# Nanobody variants against a bacterial DUF1858 domain-containing protein

Target, a DUF1858 domain-containing protein (possibly one domain of it): MKELDLNLTLYQLVQSYPEILDIMFRLGFKEIKAPGMLQTAGRYMTIPKGAKLKKIPLEQIIQAFENVGFTVVGGK

Starting nanobody (VHH): QVQLQESGGGLVQPGGSLRLSCAASGFTSGVPMLSWVRQAPGEGREWVSAIIVQSGEAYYADSVKGRFTIARDNVKNTLYLLMDSLKSDDTAVYYCARILIDLEGGSLEIIWGQGTQVTVSS

The predicted pose of the binder on its target:
Amino acid sequence: MKELDLNLTLYQLVQSYPEILDIMFRLGFKEIKAPGMLQTAGRYMTIPKGAKLKKIPLEQIIQAFENVGFTVVGGK
Amino acid sequence: QVQLQESGGGLVQPGGSLRLSCAASGFTSGVPMLSWVRQAPGEGREWVSAIIVQSGEAYYADSVKGRFTIARDNVKNTLYLLMDSLKSDDTAVYYCARILIDLEGGSLEIIWGQGTQVTVSS
Repeated sequence: MKELDLNLTLYQLVQSYPEILDIMFRLGFKEIKAPGMLQTAGRYMTIPKGAKLKKIPLEQIIQAFENVGFTVVGGK
Repeated sequence: QVQLQESGGGLVQPGGSLRLSCAASGFTSGVPMLSWVRQAPGEGREWVSAIIVQSGEAYYADSVKGRFTIARDNVKNTLYLLMDSLKSDDTAVYYCARILIDLEGGSLEIIWGQGTQVTVSS
């Protein structure tokens, strides 16, 4: 079972499930693949914070991950 | 605006050492993160190391862990990369970068330096 814990940082999530990197990129988070971005900003960024930063509805992101087999937990 | 300038590169033999410097000018608000990224000929940019200004925590790519040390001098507003036990695979242009995130203002900014060449040649 793949869990997407919204309380974890992007760095932690991608360490557990590398495919999260590409999914986030396709959802509009283009900076996530910039060299060093995951290893720096990604240690402080969470999916809810990124959604706020990029003005993407969090529910849209959650639905995208659920559609590919993640169970979304945590968050607000 | 913030500007970054790297220096300290050069030609060195395998097993040698170098200290790279990155001088910053100007100030920005937000939570700054400072990093080193390198690019070998014909390759994409590879993250090397980062330091979180607020906490002082340092992180390293596995390829350089134990050999490189990132450090910051707050008085001189200078970022360093101390490189020991250099190998030919370390040959690259080394860039410093400043990453600022302002969640309240909704902005993310990354500022790159110009790069400094490091060549490790037998």

The modelled site comprised target loop residues Pro35, Gly36, Met37, Gln39 and Thr40, along with helical residues including Glu31, Ala41, Arg43, Tyr44 and Leu53. The nanobody met it with all three CDRs and with framework residues Arg45 and Trp47. Numbering is sequential along each chain and follows no antibody scheme.

All structures and changes in binding were computed rather than measured. Each mutant was made from, and compared with, the working design, meaning the best sequence up to that point.

1. The replacement p.Leu103Val shortened a CDR3 side chain that lay against target Lys49 and Leu53. Computed binding went up, and the mutant became the working design. Valine stayed against target Lys49 and exchanged Leu53 for Lys52, so it may have let this part of the loop settle more comfortably beside the lysines.

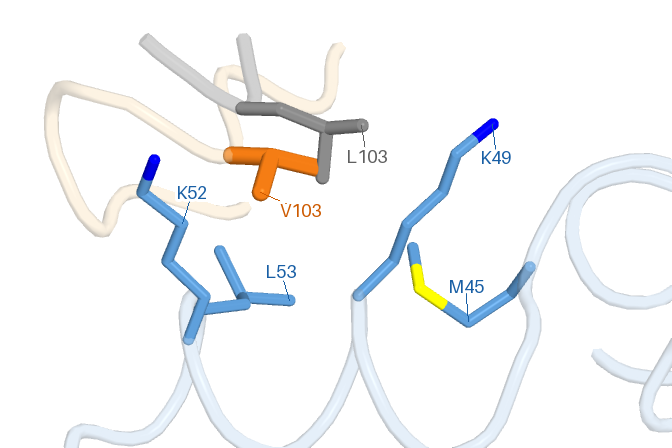
The p.Leu103Val site, with the old side chain in gray, the new one in orange, and target Met45, Lys49, Lys52 and Leu53 in blue. These views use one predicted model apiece and draw its polar contacts as dashes; some don't hold up in repeat predictions, and the text doesn't count them.

2. In CDR3, p.Ile101Phe put an aromatic ring where isoleucine had touched target Met45 and Leu53. The mutant ranked worse. Phenylalanine contacted target Ala41, Tyr44 and Met45 but not Leu53, and binder Val103 lost target Lys52. Making room for the ring probably displaced the loop.

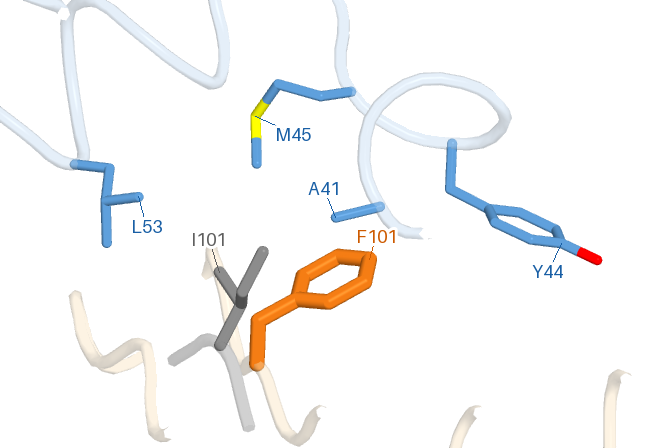
The replacement p.Ile101Phe beside target Ala41, Tyr44, Met45 and Leu53.

3. This mutant combined p.Ile52Trp in CDR2 with p.Ile99Trp and p.Ser107Gly in CDR3. Ile52 had rested on target Tyr44 and Ile99 on target Met37 and Thr40, while Ser107 grazed target Leu53. Predicted affinity decreased. Trp52 and Gly107 kept the same partners, Trp99 met target Gly36 and Met37, and binder Ile101 moved from target Leu53 to Ala41. The added bulk may have shifted the fit, but no replacement could be blamed individually.

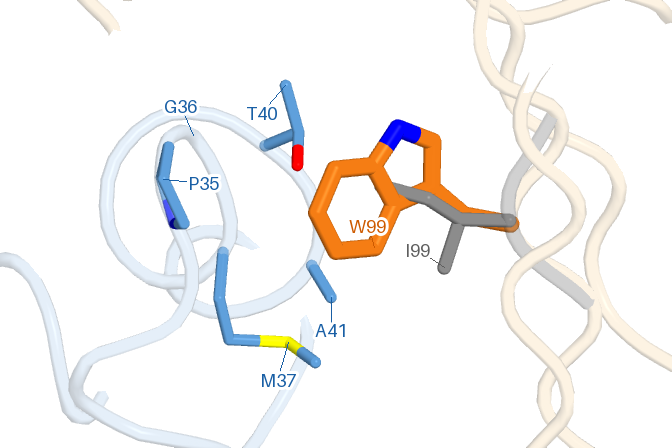
The replacement p.Ile99Trp with target Pro35, Gly36, Met37, Thr40 and Ala41.

4. With p.Glu104Ser, a small neutral residue replaced a CDR3 glutamate that lay along target Lys52 and formed a salt bridge with it. The result was inferior by the score. No reliable pose emerged, so the loss of charge pairing remained only a plausible explanation.

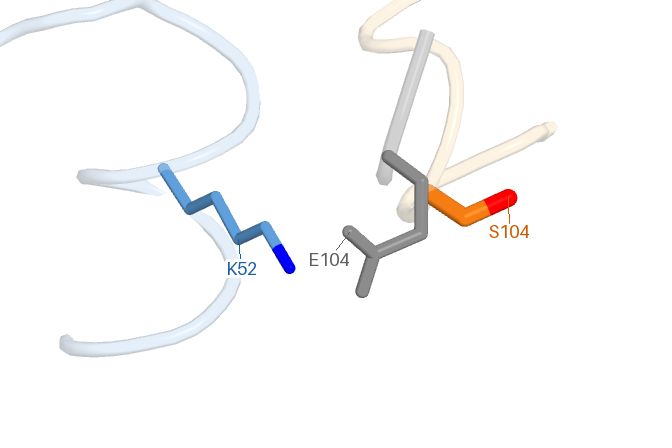
The replacement p.Glu104Ser and target Lys52.

5. The replacement p.Ile99Arg introduced a positive charge where the CDR3 isoleucine contacted target Met37 and Thr40. Computed binding went down sharply. The complex could not be modelled with confidence, but a long, charged side chain would probably be costly to bury against methionine.

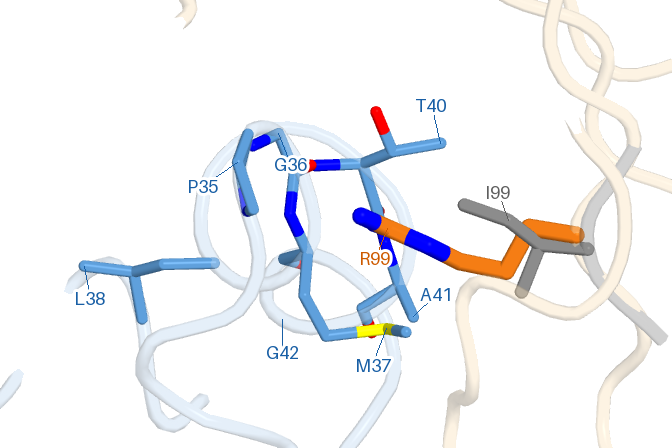
The p.Ile99Arg mutant laid onto the earlier pose, with target residues Pro35 through Gly42.

6. In CDR2, p.Ala50Lys lengthened and charged a residue whose methyl group sat against target Thr40. This mutant ranked far worse. Its placement was uncertain, though lysine likely had too little room and no partner for its charge.

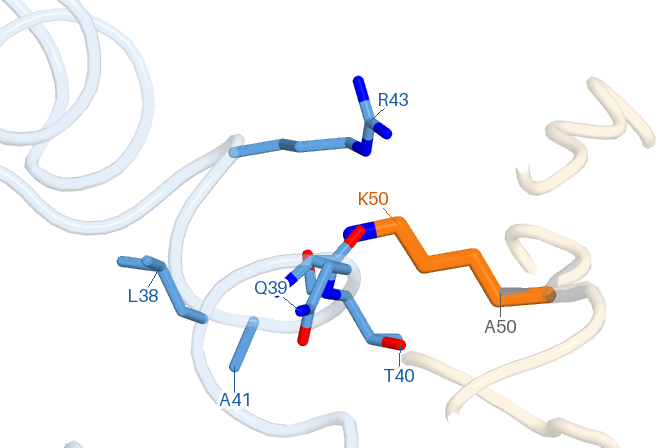
The p.Ala50Lys mutant overlaid on the earlier pose, near target Gln39, Thr40, Ala41 and Arg43.

7. The replacements p.Ile52Leu, p.Tyr59Gly and p.Ile101Leu came together. In CDR2, Ile52 had touched target Tyr44 and Tyr59 target Arg43; in CDR3, Ile101 had touched target Met45 and Leu53. Predicted affinity decreased greatly, and no dependable pose was obtained. Removing the tyrosine ring from the arginine was one possible cause, but its effect could not be separated from those of the leucines.

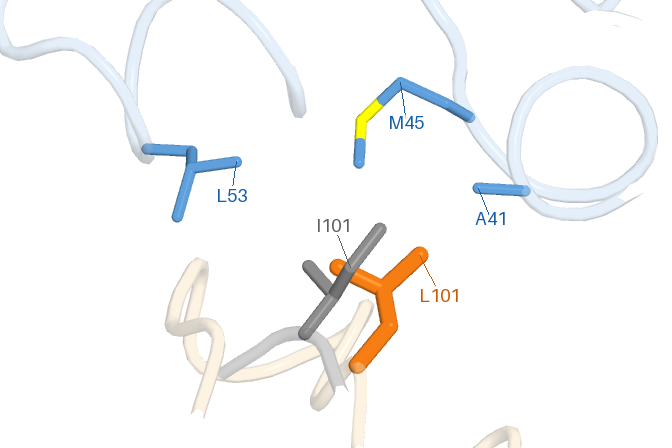
The replacement p.Ile101Leu with target Ala41, Met45 and Leu53.

8. Late in CDR3, p.Ile110Glu placed a carboxylate where isoleucine had leaned on target Met37. The mutant was far inferior by the score. Its contacts could not be assigned reliably. As with arginine at binder position 99, the result suggested that the surface around target Met37 preferred nonpolar partners.

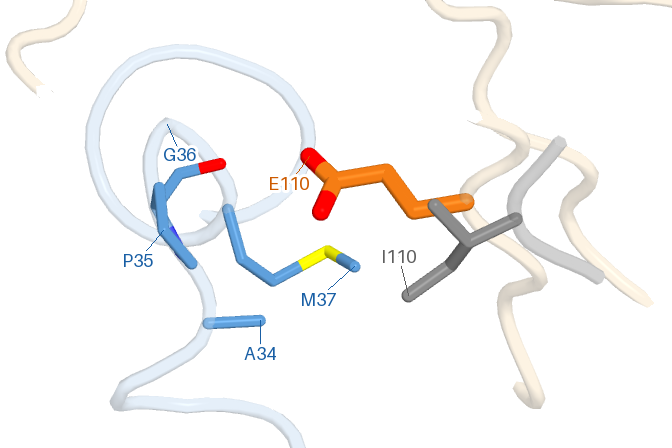
The p.Ile110Glu mutant laid onto the earlier pose, with target Ala34, Pro35, Gly36 and Met37.

9. The replacement p.Glu104Asp shortened the acidic side chain paired with target Lys52. Computed binding was essentially unchanged, and the working design kept glutamate. Aspartate preserved the salt bridge without the accompanying packing; binder Ile101 gained target Ala41, and binder Leu108 lost target Met37. Set beside the serine mutant, this suggested that charge mattered more than length here.

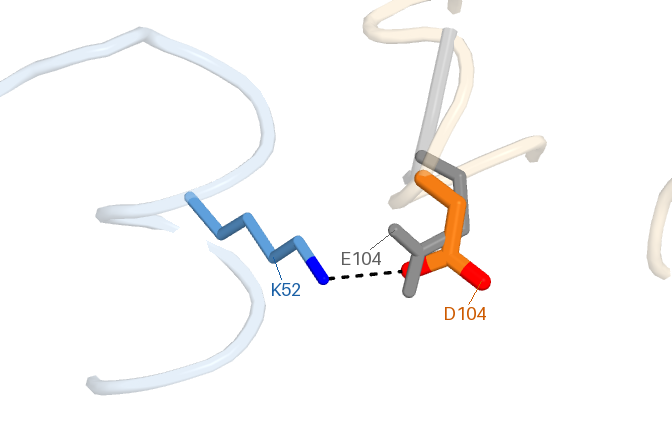
The replacement p.Glu104Asp beside target Lys52.

10. In CDR3, p.Leu108Trp enlarged a residue nestled among target Glu31, Met37 and Leu53. Predicted affinity decreased. Tryptophan kept those partners and added target Met45, but binder Ala50 left target Thr40, and binder Ile101 traded target Leu53 for Ala41. The large ring seemed to gain its contact at the expense of the fit elsewhere.

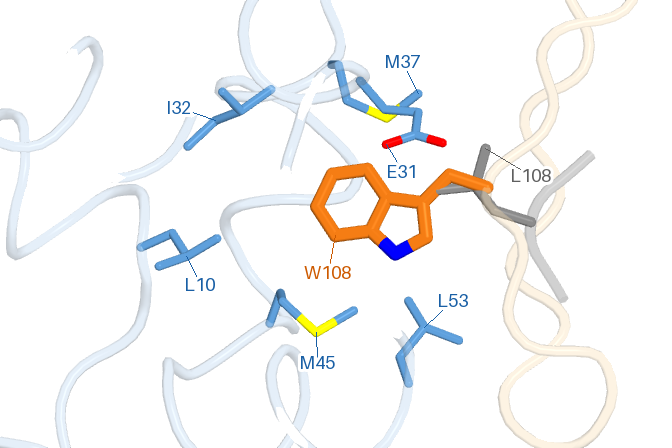
The replacement p.Leu108Trp among target Glu31, Met37, Met45 and Leu53.

11. With p.Val103Asp, an acid replaced the valine lying against target Lys49 and Lys52. The mutant ranked worse. Aspartate formed a salt bridge with target Lys49, but the one between binder Glu104 and target Lys52 disappeared. Binder Ala50 also lost target Thr40, and binder Ile101 shifted from target Leu53 to Ala41. The new charge pair apparently did not repay these rearrangements.

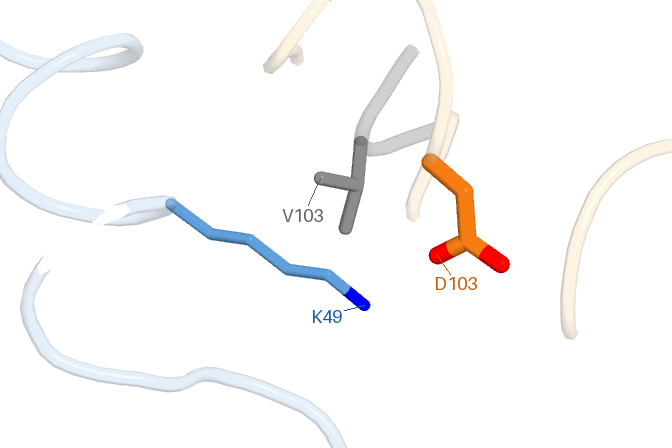
The replacement p.Val103Asp near target Lys49, with the old binder laid onto the new pose.

12. The replacement p.Leu108Val trimmed the side chain that touched target Glu31, Met37 and Leu53. Computed binding went down. Valine reached the same residues, so the contacts did not explain the drop. Since tryptophan had also fared worse, leucine's size and shape may have suited this space best of the three.

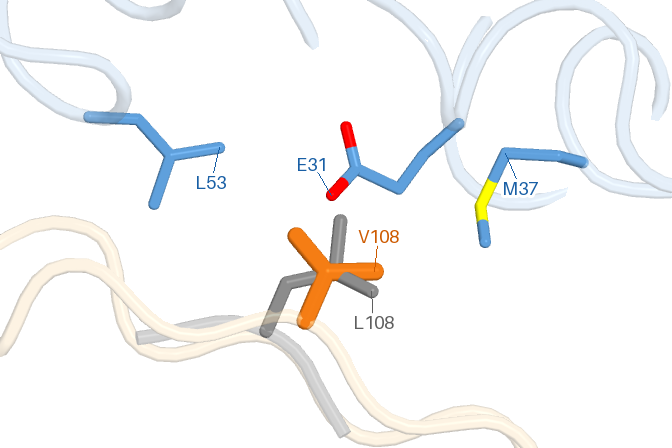
The replacement p.Leu108Val with target Glu31, Met37 and Leu53.

13. This mutant carried p.Ile52Met, p.Val103Met and p.Glu104Trp. Binder Ile52 had contacted target Tyr44, Val103 had lain against target Lys49 and Lys52, and Glu104 had paired with that same Lys52. The combination was inferior by the score and gave no trustworthy pose. Losing the acid may have contributed, as with serine, although either methionine could also have mattered.

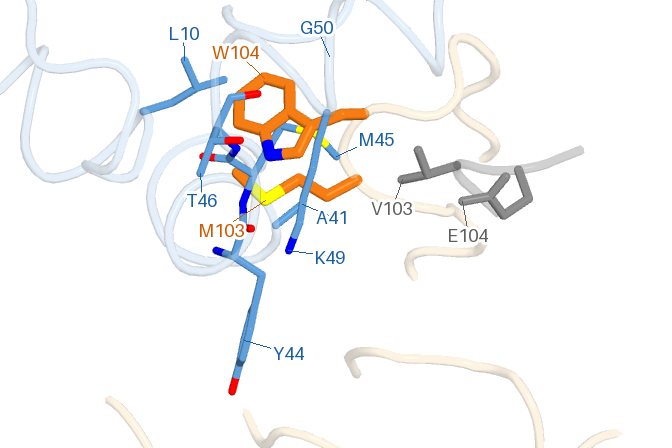
The replacements p.Glu104Trp and p.Val103Met laid onto the earlier pose, with target Ala41, Tyr44, Met45 and Lys49.

14. In CDR2, p.Ile52Asn put a polar amide where isoleucine had rested on target Tyr44. Predicted affinity increased, and this mutant, still carrying Val103, became the working design. Asparagine formed a hydrogen bond to target Tyr44. In CDR1, Val31 gained target Ala41, Pro32 gained target Tyr44, and Met33 exchanged target Ala41 for Arg43, while binder Ala50 and Ile99 drew away from target Thr40. The hydrogen bond and the reseating of CDR1 probably outweighed those losses.

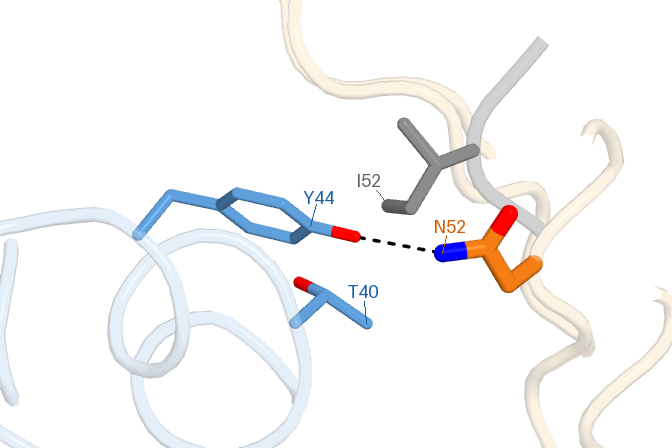
The replacement p.Ile52Asn beside target Thr40 and Tyr44.

15. The CDR1 replacements p.Val31Trp and p.Met33Ser were joined by p.Ala50Asn in CDR2. Val31 had touched target Ala41 and Tyr44, Met33 had spanned target Thr40, Arg43 and Tyr44, and Ala50 had only brushed target Thr40. Computed binding went down steeply. Trp31 lay against target Tyr44 and Met45 and Asn50 against target Thr40, which Ser33 scarcely reached. Loss of methionine's broad contact was a likely contributor, but it was never tested alone.

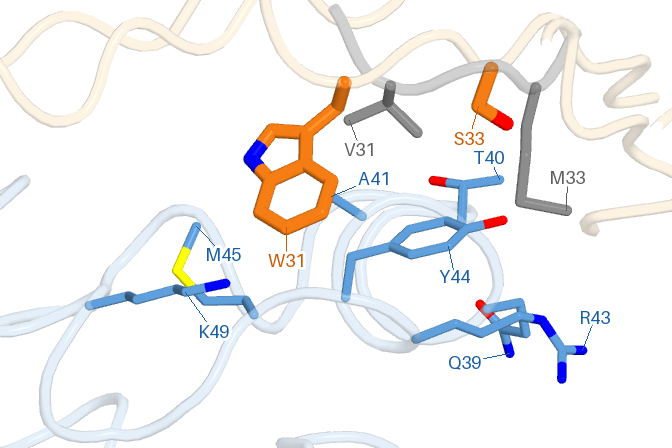
The replacements p.Met33Ser and p.Val31Trp with target Thr40, Ala41, Arg43, Tyr44 and Met45.

16. One replacement fell in each CDR: p.Leu34Ile, p.Asn52Thr and p.Val103Tyr. Leu34 had made no consistent target contact, Asn52 had hydrogen-bonded to target Tyr44, and Val103 by then touched only target Lys52. The mutant ranked better and became the working design. Ile34 still lacked a steady partner, and Thr52 only skimmed target Tyr44. Backbone hydrogen bonds appeared from binder Tyr103 and Glu104 to target Lys55, from binder Gly106 to target Lys54, and from binder Leu108 to target Glu31. Binder Glu104 lost its salt bridge, Ile99 lost target Ala41, and Ile101 lost target Met45. A repositioned CDR3 may explain the gain, but no single replacement could be credited.

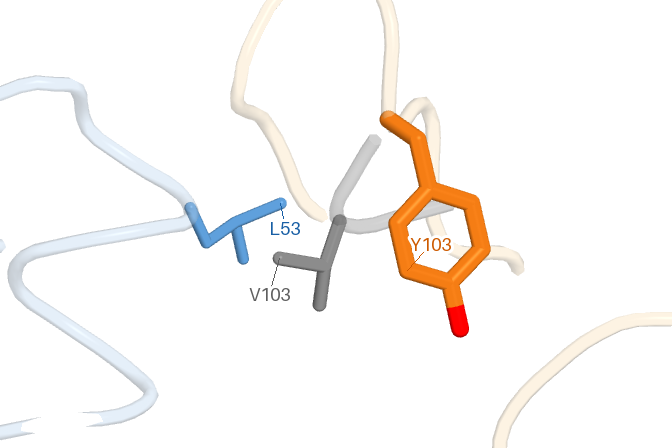
The replacement p.Val103Tyr near target Leu53, with the old binder laid onto the new pose.

Mutant 16 was the best design overall, differing from the start by p.Leu34Ile, p.Ile52Thr and p.Leu103Tyr. It ranked far better than the starting nanobody, and its interface was predicted with moderate confidence.

Final sequence: QVQLQESGGGLVQPGGSLRLSCAASGFTSGVPMISWVRQAPGEGREWVSAITVQSGEAYYADSVKGRFTIARDNVKNTLYLLMDSLKSDDTAVYYCARILIDYEGGSLEIIWGQGTQVTVSS

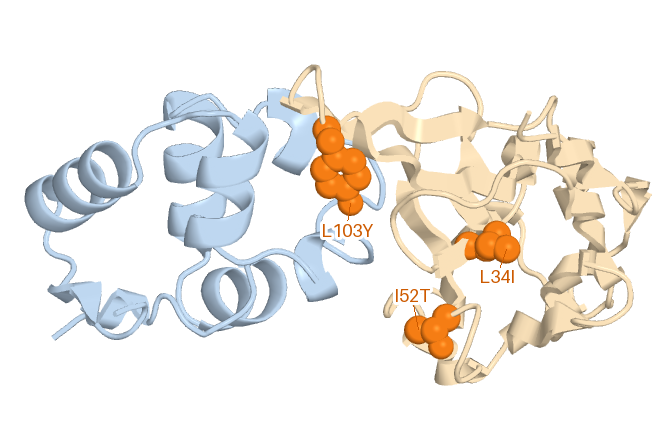
The whole final complex, with the target in pale blue, the binder in pale orange and the side chains that differ from the start as orange spheres.

The predictions favored a binder with medium-sized aliphatic side chains in CDR3: Ile99, Leu108 and Ile110 around target Met37, and Ile101 and Leu108 against target Leu53. Beside this core, binder Val31, Pro32 and Met33 gave target Tyr44 a nonpolar surface, and binder Met33 and the ring of Tyr59 covered target Arg43. Framework Arg45 and Trp47 lay on the target's loop but were never varied.

Other preferences seemed to depend on the pose. At binder position 52, asparagine was favored over isoleucine, and the final design had another small polar residue, threonine. At position 103, valine ranked above leucine and aspartate, and tyrosine was part of the best combination. An acid was preferred at 104 while it paired with target Lys52, although the final CDR3 instead made backbone hydrogen bonds to target Glu31, Lys54 and Lys55.

The predictions weighed most heavily against the charged residues tried at binder positions 50, 99 and 110, and against the combinations that cut back Met33 or Tyr59. They also disfavored phenylalanine at 101 and either enlarging or shrinking Leu108.